# Designing a Nanobody Against an Acyl-CoA Thioesterase

The target is an acyl-CoA thioesterase from the PVC group of bacteria.

Target sequence: MRVPDEVIDENGHVNNVAYVQWMQDVAIRHFRALGGEEALGESGATWVARAHRIEYLRPAFAGDALEIATWIADVGRVSSKRCYEFFRAGEEKPLARGETDWVLVDIASGRPKRIPENLHALFKRG
Starting nanobody sequence: QVQLVESGGGLVQPGGSLRLSCVASGFTSNNYLMNWFRQAPGKEREFVAGVLTQFNRTYYADSVKGRFTVSRDDAKNTVYLQMNSLKPEDTGVYYCKRVDYEDDRELWGQGTQVTVSS

Computed backbone of the complex, before any changes:
């Protein structure tokens, strides 16, 4: 992806908050690519990001080409930990690292819901 | 002090409309689920509709789809339930419930009465 101008702060660098949006976007894209929406079906559940942790290692600038690697590092009973690494294209050292605690919740109650076995199987492949 | 206050209930004829408001105060999180529930006399509370702020997603019970709409005004810390084409079976006390995911907090409002009667 290319860094758009609207996420550049007054210091000429990518705004740190932009990384949170990119983490969420790529997580949704990866989940869809795994077939996760079909596997979850009409269960009355949805994913909520409970916590993000981000390490900002080197700045990114307008027009930079970024590559984002993402993977599911751990799957628990109601939650999964997703990790991210951000790279400037052609560079081996990351600009940033992130992780998100994703929780499956029941929509009506708003409370955590057990991740079904078919999703566990998908997460092991992806 | 955290608080949820519902308003906008009343008596309305079948086919009519009402807009309910749920005003939140004292909350600092913007990562929440706000649901509307209703309770008819002698029955359990049932889910009506809700909004998850994180992805701006709305959810509706089958019985209200196409007639009710949830919306937000973040500047006023308010969630609305627009109820159209009201039926007698929509009668009940309507509650808002908020679940905040940053501090694992949930809270109910005190309720507002909606009566749909000829």
């Amino acid at each position: 992806m290319r860094v758009p101008d609207e996420v550049i702060d007054e210091n000429g660098h990518v705004n740190n908050v932009a990384y949170v949006q990119w983490m969420q976007d790529v997580a949704i894209r990866h989940f869809r690519a795994l077939g996760g929406e079909e596997a979850l079906g009409e269960s009355g559940a949805t994913w909520v990001a409970r916590a993000h942790r981000i390490e900002y290692l080197r700045p990114a600038f307008a027009g930079d080409a970024l590559e984002i690697a993402t993977w599911i590092a751990d799957v628990g009973r109601v939650s999964s930990k997703r990790c991210y690494e951000f790279f400037r294209a052609g560079e081996e050292k990351p600009l940033a690292r992130g992780e998100t605690d994703w929780v499956l919740v029941d929509i009506a109650s708003g409370r955590p819901k057990r991740i079904p076995e078919n999703l566990h199987a998908l997460f092991k492949r992806g | 002090q955290v608080q949820l206050v519902e308003s906008g209930g009343g008596l309305v004829q079948p086919g009519g409309s009402l807009r309910l408001s749920c005003v939140a105060s004292g909350f600092t999180s913007n990562n929440y689920l706000m649901n509307w529930f209703r309770q008819a006399p002698g029955k359990e509370r049932e889910f009506v509709a809700g909004v998850l702020t994180q992805f701006n997603r709305t959810y509706y019970a089958d019985s209200v789809k196409g007639r009710f709409t949830v919306s937000r005004d973040d500047a006023k810390n308010t969630v609305y339930l627009q109820m159209n084409s009201l039926k007698p079976e929509d009668t009940g006390v309507y509650y808002c419930k908020r679940v905040d995911y940053e501090d694992d907090r949930e809270l109910w409002g005190q309720g507002t009465q909606v009566t749909v009667s000829s």

The structures and the outcomes below are all computed: they reflect how good each interface is predicted to be, and no experiment stands behind them.

## 1. Val99Tyr

The first step made a single mutation, Val99Tyr, in the binder's CDR3 loop (residues are counted straight along each chain). Predicted binding was weaker than that of the running best, here the starting design, which was kept.

Val99 had rested against the target's Gly110. Tyr99 spread further, over Gly110, Arg111 and Pro112. Binder Leu33 also gained contact with Ile107, and Gln54 gained hydrogen bonds to Gln24 and to the backbone of Trp47. Against that, binder Tyr101 lost both its packing on Gly110 and its hydrogen bond to that residue's backbone, and Leu52 lost Val48. The bulkier side chain may have disturbed its neighbor Tyr101, costing more than it added.

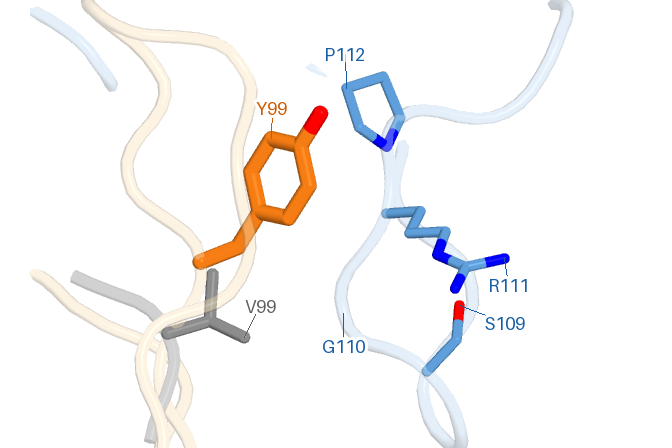
Close-up of Val99Tyr with target residues Ser109, Gly110, Arg111 and Pro112; the old side chain is gray, the new one orange and the target blue. These views use one predicted model apiece and draw its polar contacts as dashes; the text counts only contacts that most of the models share.

## 2. Asn35Asp + Val99Asp

This step paired Asn35Asp in CDR1 with Val99Asp in CDR3. The variant is expected to be a far weaker binder, and the starting design remained the running best.

In that design, the side chain of Asn35 hydrogen-bonded to the backbone of the target's Ile107 and Ala108, while Val99 lay against Gly110. The variant could not be placed reliably on the target, so its own contacts are unknown. Both mutations put a negative charge where a neutral side chain had fitted, which is a plausible cause, but the pair does not show which one did the harm.

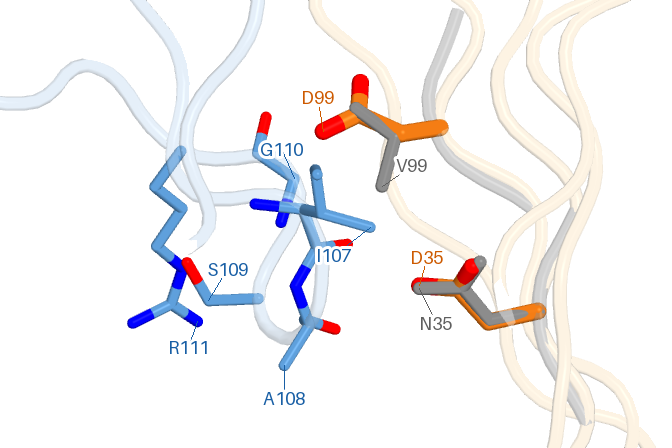
Close-up of Asn35Asp and Val99Asp, with the variant laid onto the earlier design's pose, near target residues Ile107, Ala108, Ser109, Gly110 and Arg111.

## 3. Tyr59Trp + Val99Leu

Here Tyr59Trp in CDR2 was combined with Val99Leu in CDR3. Predicted binding was weaker, so the running best did not change.

Tyr59 had packed against the target's Thr46 and Ile107 and hydrogen-bonded to Thr46. Trp59 kept the packing but not the hydrogen bond. Leu99 still touched Gly110, as valine had, while Tyr101 lost its packing there. Tryptophan may simply be too large for this spot, though the contacts do not settle the matter and the two mutations were not tested apart.

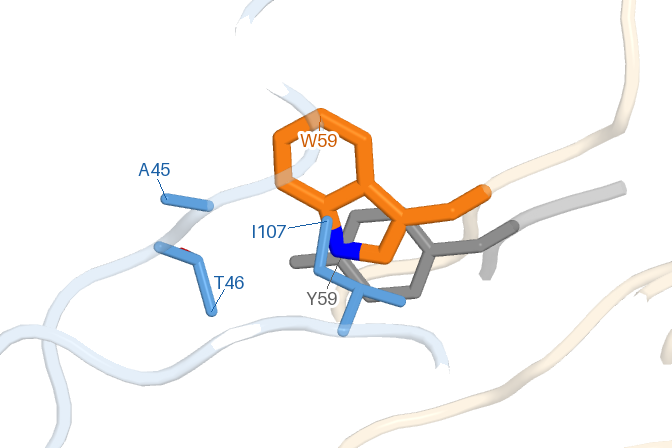
Close-up of Tyr59Trp with target residues Ala45, Thr46 and Ile107.

## 4. Asp103Thr

The only mutation was Asp103Thr, in CDR3. Predicted binding was about the same, and the running best was retained.

Asp103 had made no lasting contact with the target, and neither did Thr103. The one recorded difference was elsewhere: Tyr101 no longer packed against Gly110. A side chain that does not meet the target probably has little direct say in binding, even when its charge is removed.

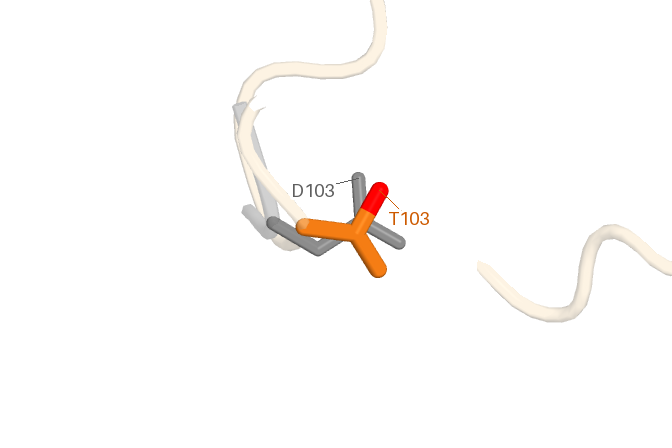
Close-up of Asp103Thr, with no target residue close enough to be drawn.

## 5. Leu33His + Arg57Leu + Tyr101Trp

Three mutations were made together: Leu33His in CDR1, Arg57Leu in CDR2 and Tyr101Trp in CDR3. The result is expected to be a far weaker binder, and the starting design stayed in front.

Leu33 had made only slight contact with the target's Ile107 and Gly110. Arg57 sat near Arg32, a pairing of like charges. Tyr101 was far more engaged, packing on Val48, Val105 and Gly110 and hydrogen-bonding to the backbone of Gly110. No trustworthy pose emerged for the variant. The larger tryptophan may not have fitted where tyrosine did, but with three mutations at once the blame cannot be assigned.

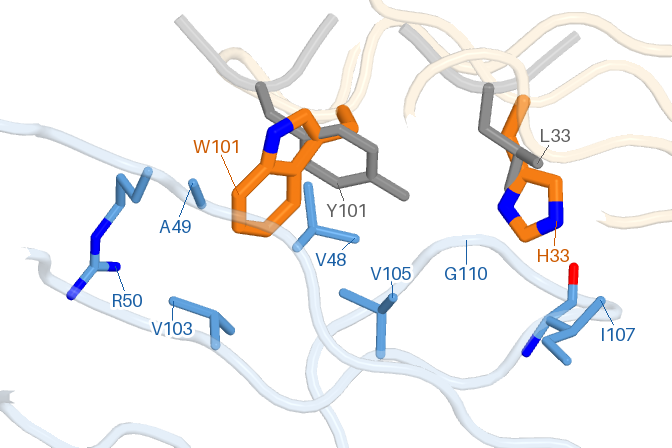
Close-up of Tyr101Trp and Leu33His with target residues Val48, Ala49, Arg50, Val103, Val105, Ile107 and Gly110.

## 6. Leu52Phe + Tyr59Ser + Asp104Leu

This step joined two CDR2 mutations, Leu52Phe and Tyr59Ser, to Asp104Leu in CDR3. Predicted binding was far weaker, and nothing was carried forward.

Leu52 had packed on the target's Val48. Tyr59 had covered Thr46 and Ile107 and hydrogen-bonded to Thr46. Asp104 had no steady partner on the target. Again the modelled complex was too uncertain to read new contacts from. Serine is too small to cover what tyrosine had covered, which may have contributed, but the three mutations were not separated.

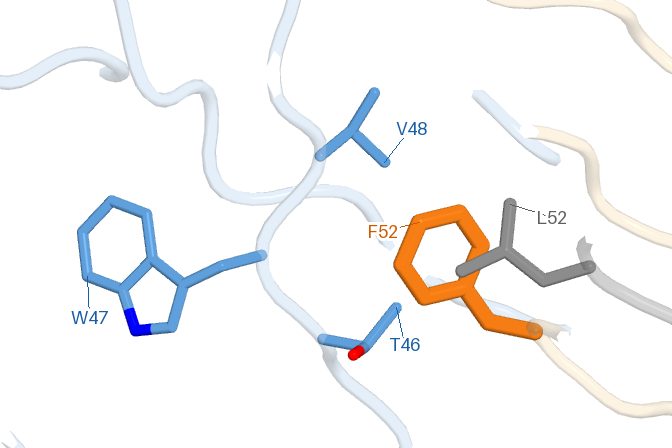
Close-up of Leu52Phe with target residues Thr46, Trp47 and Val48.

## 7. Asn35Asp + Tyr101Met

Asn35Asp returned, this time with Tyr101Met in CDR3. The variant is expected to be a far weaker binder, so the starting design was still the one to beat.

At stake were Asn35's hydrogen bonds to the backbone of target residues Ile107 and Ala108, and Tyr101's packing on Val48, Val105 and Gly110 with its hydrogen bond to the Gly110 backbone. The variant had no dependable pose. Methionine has neither the ring nor the hydroxyl of tyrosine, and that loss may matter, though Asn35Asp could equally be responsible.

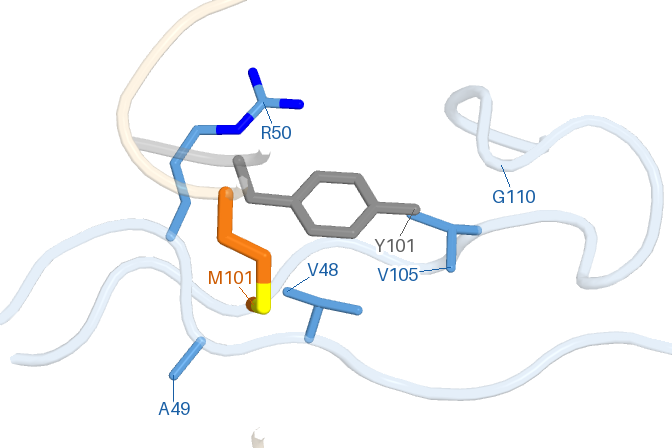
Close-up of Tyr101Met, with the variant laid onto the earlier design's pose, near target residues Val48, Ala49, Arg50, Val105 and Gly110.

## 8. Phe55Leu + Tyr59Phe

Two CDR2 mutations were made, Phe55Leu and Tyr59Phe. Predicted binding was stronger, and this variant became the running best.

Phe55 had packed on the target's Ile28 and Trp102; Leu55 packed on Gln24 and Trp102. Phe59 kept tyrosine's packing on Thr46 and Ile107 but gave up the hydrogen bond to Thr46. The backbone of Gln54 gained a hydrogen bond to Gln24. Val99 lost Gly110 and Tyr101 lost Val105, yet Lys97 no longer sat close to the like-charged Arg111. Relief of that repulsion may have helped; the contacts do not show which mutation mattered more.

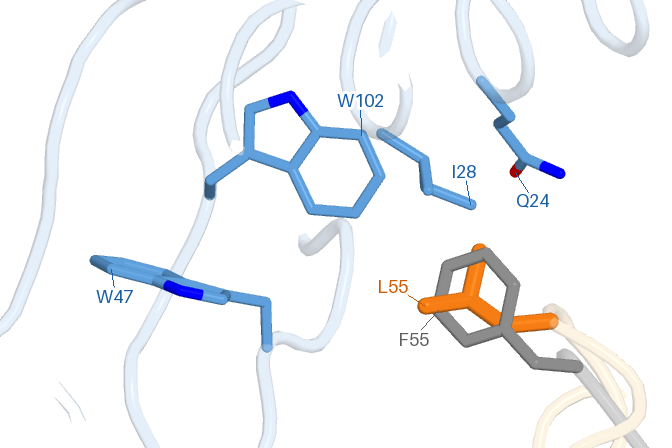
Close-up of Phe55Leu with target residues Gln24, Ile28, Trp47 and Trp102.

## 9. Leu52Gly

A single CDR2 mutation, Leu52Gly, was added to the new running best. It is expected to be a stronger binder still, and it was carried forward.

Leu52 had packed on the target's Val48, whereas Gly52 merely grazed Thr46. The whole pose shifted. In CDR1, Asn30 gained a hydrogen bond to Gln21, and Asn31 packed on Ala49 and hydrogen-bonded to its backbone. In exchange, Phe37 lost Ala108, Phe47 lost Ile107, and the Gln54 backbone lost its hydrogen bond to Gln24. Removing a bulky side chain may have let the binder settle so that CDR1 could take part.

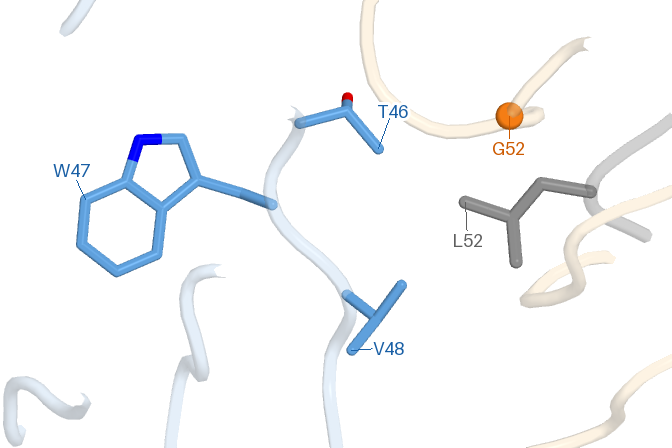
Close-up of Leu52Gly with target residues Thr46, Trp47 and Val48.

## 10. Asn30Asp + Phe59Tyr

This step combined Asn30Asp in CDR1 with Phe59Tyr in CDR2, the latter restoring the starting residue. Predicted binding showed no clear change, and the running best was kept.

Asn30 had hydrogen-bonded to the target's Gln21; Asp30 made only light contact with Gln21 and Gln24. Phe59 had packed on Gly44, Ile107 and Ala108, and Tyr59 kept the first two. Phenylalanine and tyrosine are similar in size and both aromatic, which may explain why so little changed, although two small opposing effects could also have cancelled.

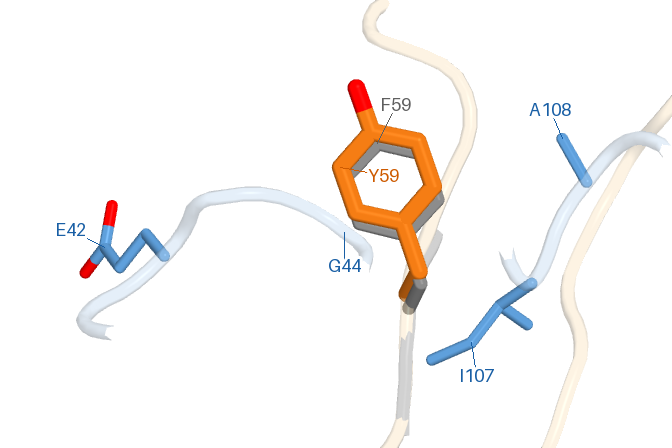
Close-up of Phe59Tyr with target residues Glu42, Gly44, Ile107 and Ala108.

## 11. Asp103Thr

Asp103Thr was tried again, now on the improved design. Predicted binding was once more about level, and the running best stood.

Neither Asp103 nor Thr103 had a steady contact with the target, and no contact changed elsewhere. The likeliest reading is that this part of CDR3 still lay outside the interface after the pose had shifted.

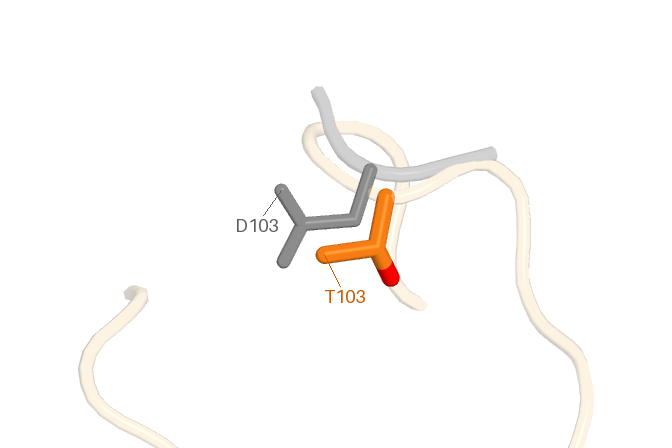
Close-up of Asp103Thr on the improved design, with no target residue close enough to be drawn.

## 12. Asn30Asp + Asn31Ile + Phe59Tyr

The pair from step 10 came back with a third mutation, Asn31Ile in CDR1. Predicted binding was weaker, and the variant was set aside.

Asn31 had packed on the target's Ala49 and hydrogen-bonded to its backbone. Ile31 packed on Val48 and Ala49 without the hydrogen bond. Asp30 had no lasting contact, and Tyr59 again covered Gly44 and Ile107. Arg57 gained a salt bridge with Glu37, while Gln54 lost its hydrogen bond to Gln24. Since the other two mutations had made no clear difference together, Asn31Ile is the probable cause: isoleucine's side chain cannot hydrogen-bond.

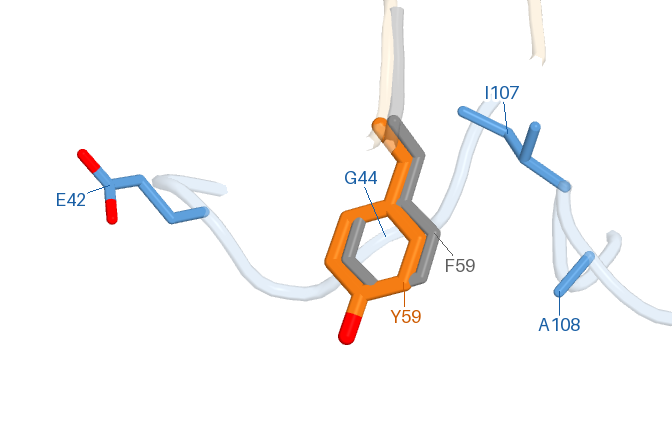
Close-up of Phe59Tyr, from the triple variant, with target residues Glu42, Gly44, Ile107 and Ala108.

## 13. Asn30Asp + Thr53Ser + Leu55Phe

Asn30Asp was now joined by two CDR2 mutations, Thr53Ser and Leu55Phe. The variant is expected to be a stronger binder, and it became the running best.

Thr53 had made no steady contact; Ser53 hydrogen-bonded to the target's Thr46 and to the backbone of Trp47. Leu55 had packed on Ile28, Phe31 and Glu37, with a backbone hydrogen bond to Arg32. Phe55 packed on Ile28, Phe31, Trp47 and Trp102. Asp30 only brushed Gln21 and Gln24. Elsewhere, the Gly52 backbone hydrogen-bonded to Thr46, and Arg57 formed a salt bridge with Glu37. An aromatic ring plausibly suits that greasy, ring-rich patch, but the three mutations share the credit.

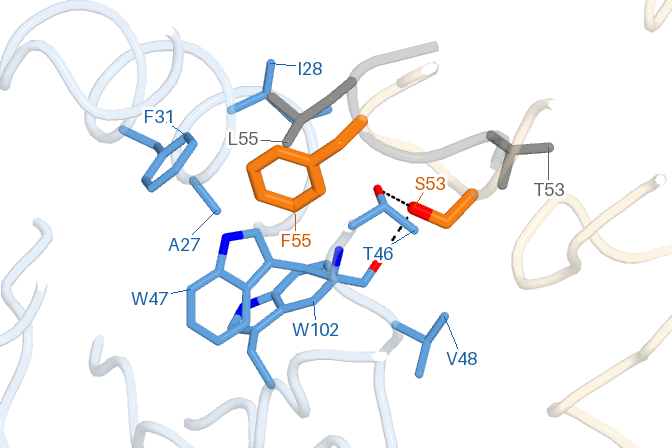
Close-up of Leu55Phe and Thr53Ser with target residues Ala27, Ile28, Phe31, Thr46, Trp47, Val48 and Trp102.

## 14. Phe55Arg

One mutation was made in CDR2, Phe55Arg. Predicted binding was far weaker, and the running best was unchanged.

Phe55 had been surrounded by the target's Ile28, Phe31, Trp47 and Trp102. With arginine there, the model could not settle on a credible pose. A charged side chain is probably a poor replacement for a ring on such a hydrophobic patch, and because this mutation was made alone, the loss belongs to it.

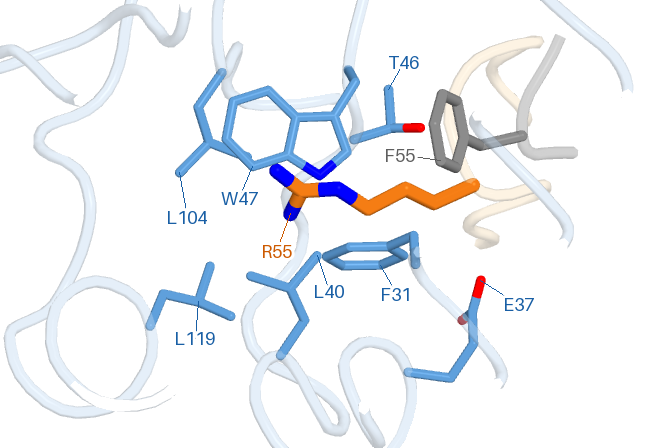
Close-up of Phe55Arg, with the variant laid onto the earlier design's pose, near target residues Phe31, Glu37, Leu40, Thr46, Trp47, Leu104 and Leu119.

## 15. Asp30Leu

This step changed CDR1 alone, with Asp30Leu. It is expected to be a weaker binder, so the design from step 13 was kept.

Asp30 had touched the target's Gln21 and Gln24 only lightly, and Leu30 had no lasting contact. The larger changes lay elsewhere: the Gly52 backbone and Ser53 each lost a hydrogen bond to Thr46, and Tyr101 lost its hydrogen bond to the Gly110 backbone while gaining contact with Arg50, Val103 and Pro112. A greasy side chain may sit badly beside two polar glutamines, though the contacts do not explain why the distant bonds were lost.

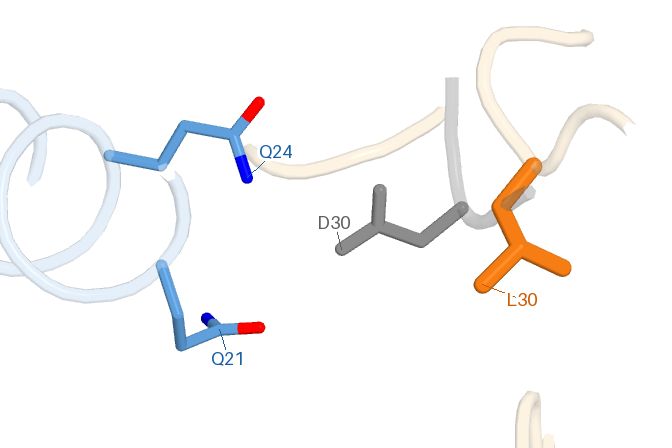
Close-up of Asp30Leu with target residues Gln21 and Gln24.

## 16. Asp30Leu + Asn31Ser + Phe59Leu

Asp30Leu was repeated with Asn31Ser, also in CDR1, and Phe59Leu in CDR2. Predicted binding was weaker, and the running best held.

Leu30 just reached the target's Gln24. Ser31 kept the hydrogen bond to the Ala49 backbone but lost the packing on Ala49. Leu59 still covered Gly44 and Ile107. The same three hydrogen bonds vanished as in step 15, while Val99 gained Ser109 and Tyr101 gained Arg50. Asp30Leu had weakened predicted binding by itself, so it may account for much of this result; the other two mutations remain unresolved.

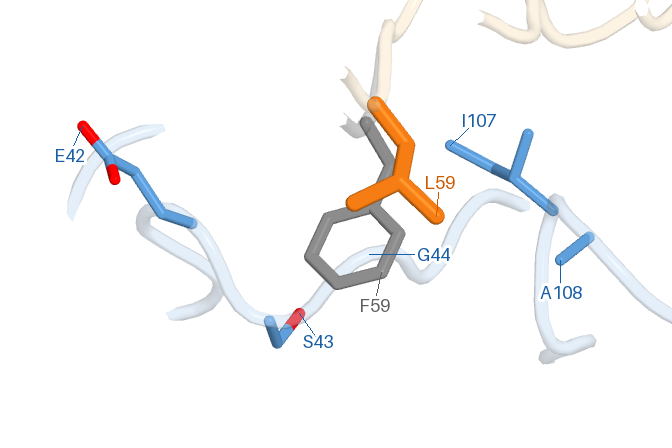
Close-up of Phe59Leu with target residues Glu42, Ser43, Gly44, Ile107 and Ala108.

## 17. Ser53Thr + Phe55Gly

Two CDR2 mutations were paired, Ser53Thr and Phe55Gly. The variant is expected to be a far weaker binder, and it was not carried forward.

Ser53 had hydrogen-bonded to the target's Thr46 and the Trp47 backbone, and Phe55 had packed on Ile28, Phe31, Trp47 and Trp102. No pose could be trusted for the variant. Threonine had been present at position 53 in earlier running bests, so Phe55Gly is the likelier culprit: glycine has no side chain to cover the hydrophobic patch.

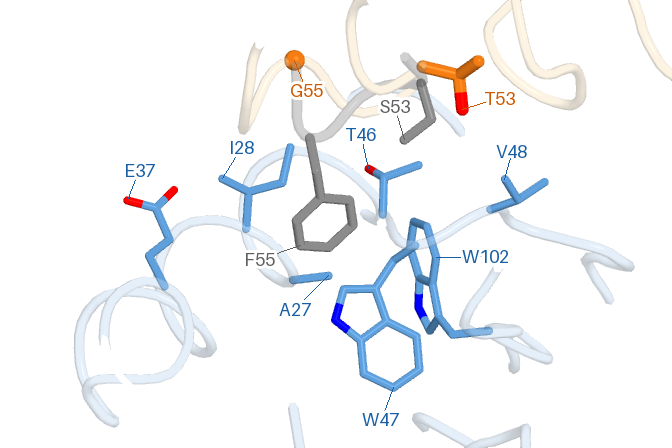
Close-up of Phe55Gly and Ser53Thr with target residues Ala27, Ile28, Glu37, Thr46, Trp47, Val48 and Trp102.

## The final design

The overall best was the design from step 13, with predicted binding far stronger than the starting design's. It differs from the start by Asn30Asp, Leu52Gly, Thr53Ser and Tyr59Phe; position 55 ended as the phenylalanine it began with.

Final nanobody sequence: QVQLVESGGGLVQPGGSLRLSCVASGFTSDNYLMNWFRQAPGKEREFVAGVGSQFNRTFYADSVKGRFTVSRDDAKNTVYLQMNSLKPEDTGVYYCKRVDYEDDRELWGQGTQVTVSS

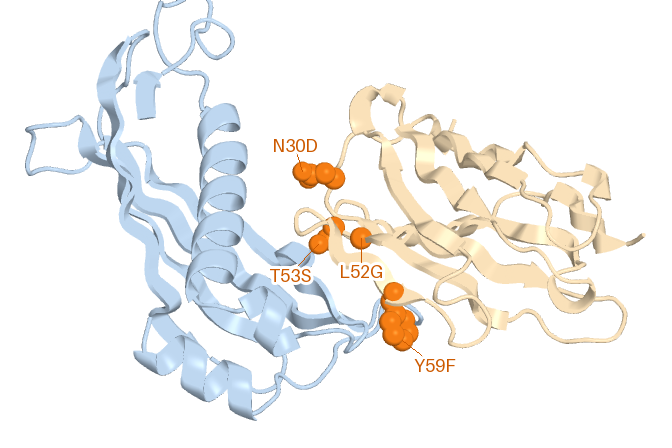
The whole final complex, with the target in pale blue, the binder in pale orange and the side chains that differ from the start as orange spheres.

## What this target wants from a binder

The predictions favor a CDR2 loop that does most of the work. Position 55 calls for a large aromatic side chain against Ile28, Phe31, Trp47 and Trp102. Arginine failed there alone and glycine failed in a pair; leucine was workable, appearing in one improvement and replaced in another. Position 52 favors glycine over leucine. Serine at 53 came with an improvement and bonds to the Thr46 and Trp47 region, but its own share is unproven. Arginine at 57 can pair with Glu37.

At position 59, phenylalanine and tyrosine seem nearly interchangeable over Gly44 and Ile107. Tryptophan, serine and leucine appeared only in weaker combinations.

In CDR1, asparagine at 31 suits Ala49, while isoleucine probably costs binding. Position 30 accepts asparagine or aspartate but not leucine. Asparagine at 35 bonds to the backbone of Ile107 and Ala108; aspartate there failed twice, each time with a partner.

In CDR3, the predictions favor keeping Tyr101, which reaches Val48, Val105 and the Gly110 backbone, though its replacements were never tested alone. Position 99 did better with valine than with tyrosine, and position 103 hardly matters. Above all, avoid charge on the hydrophobic patch facing position 55, and avoid bulk at position 52.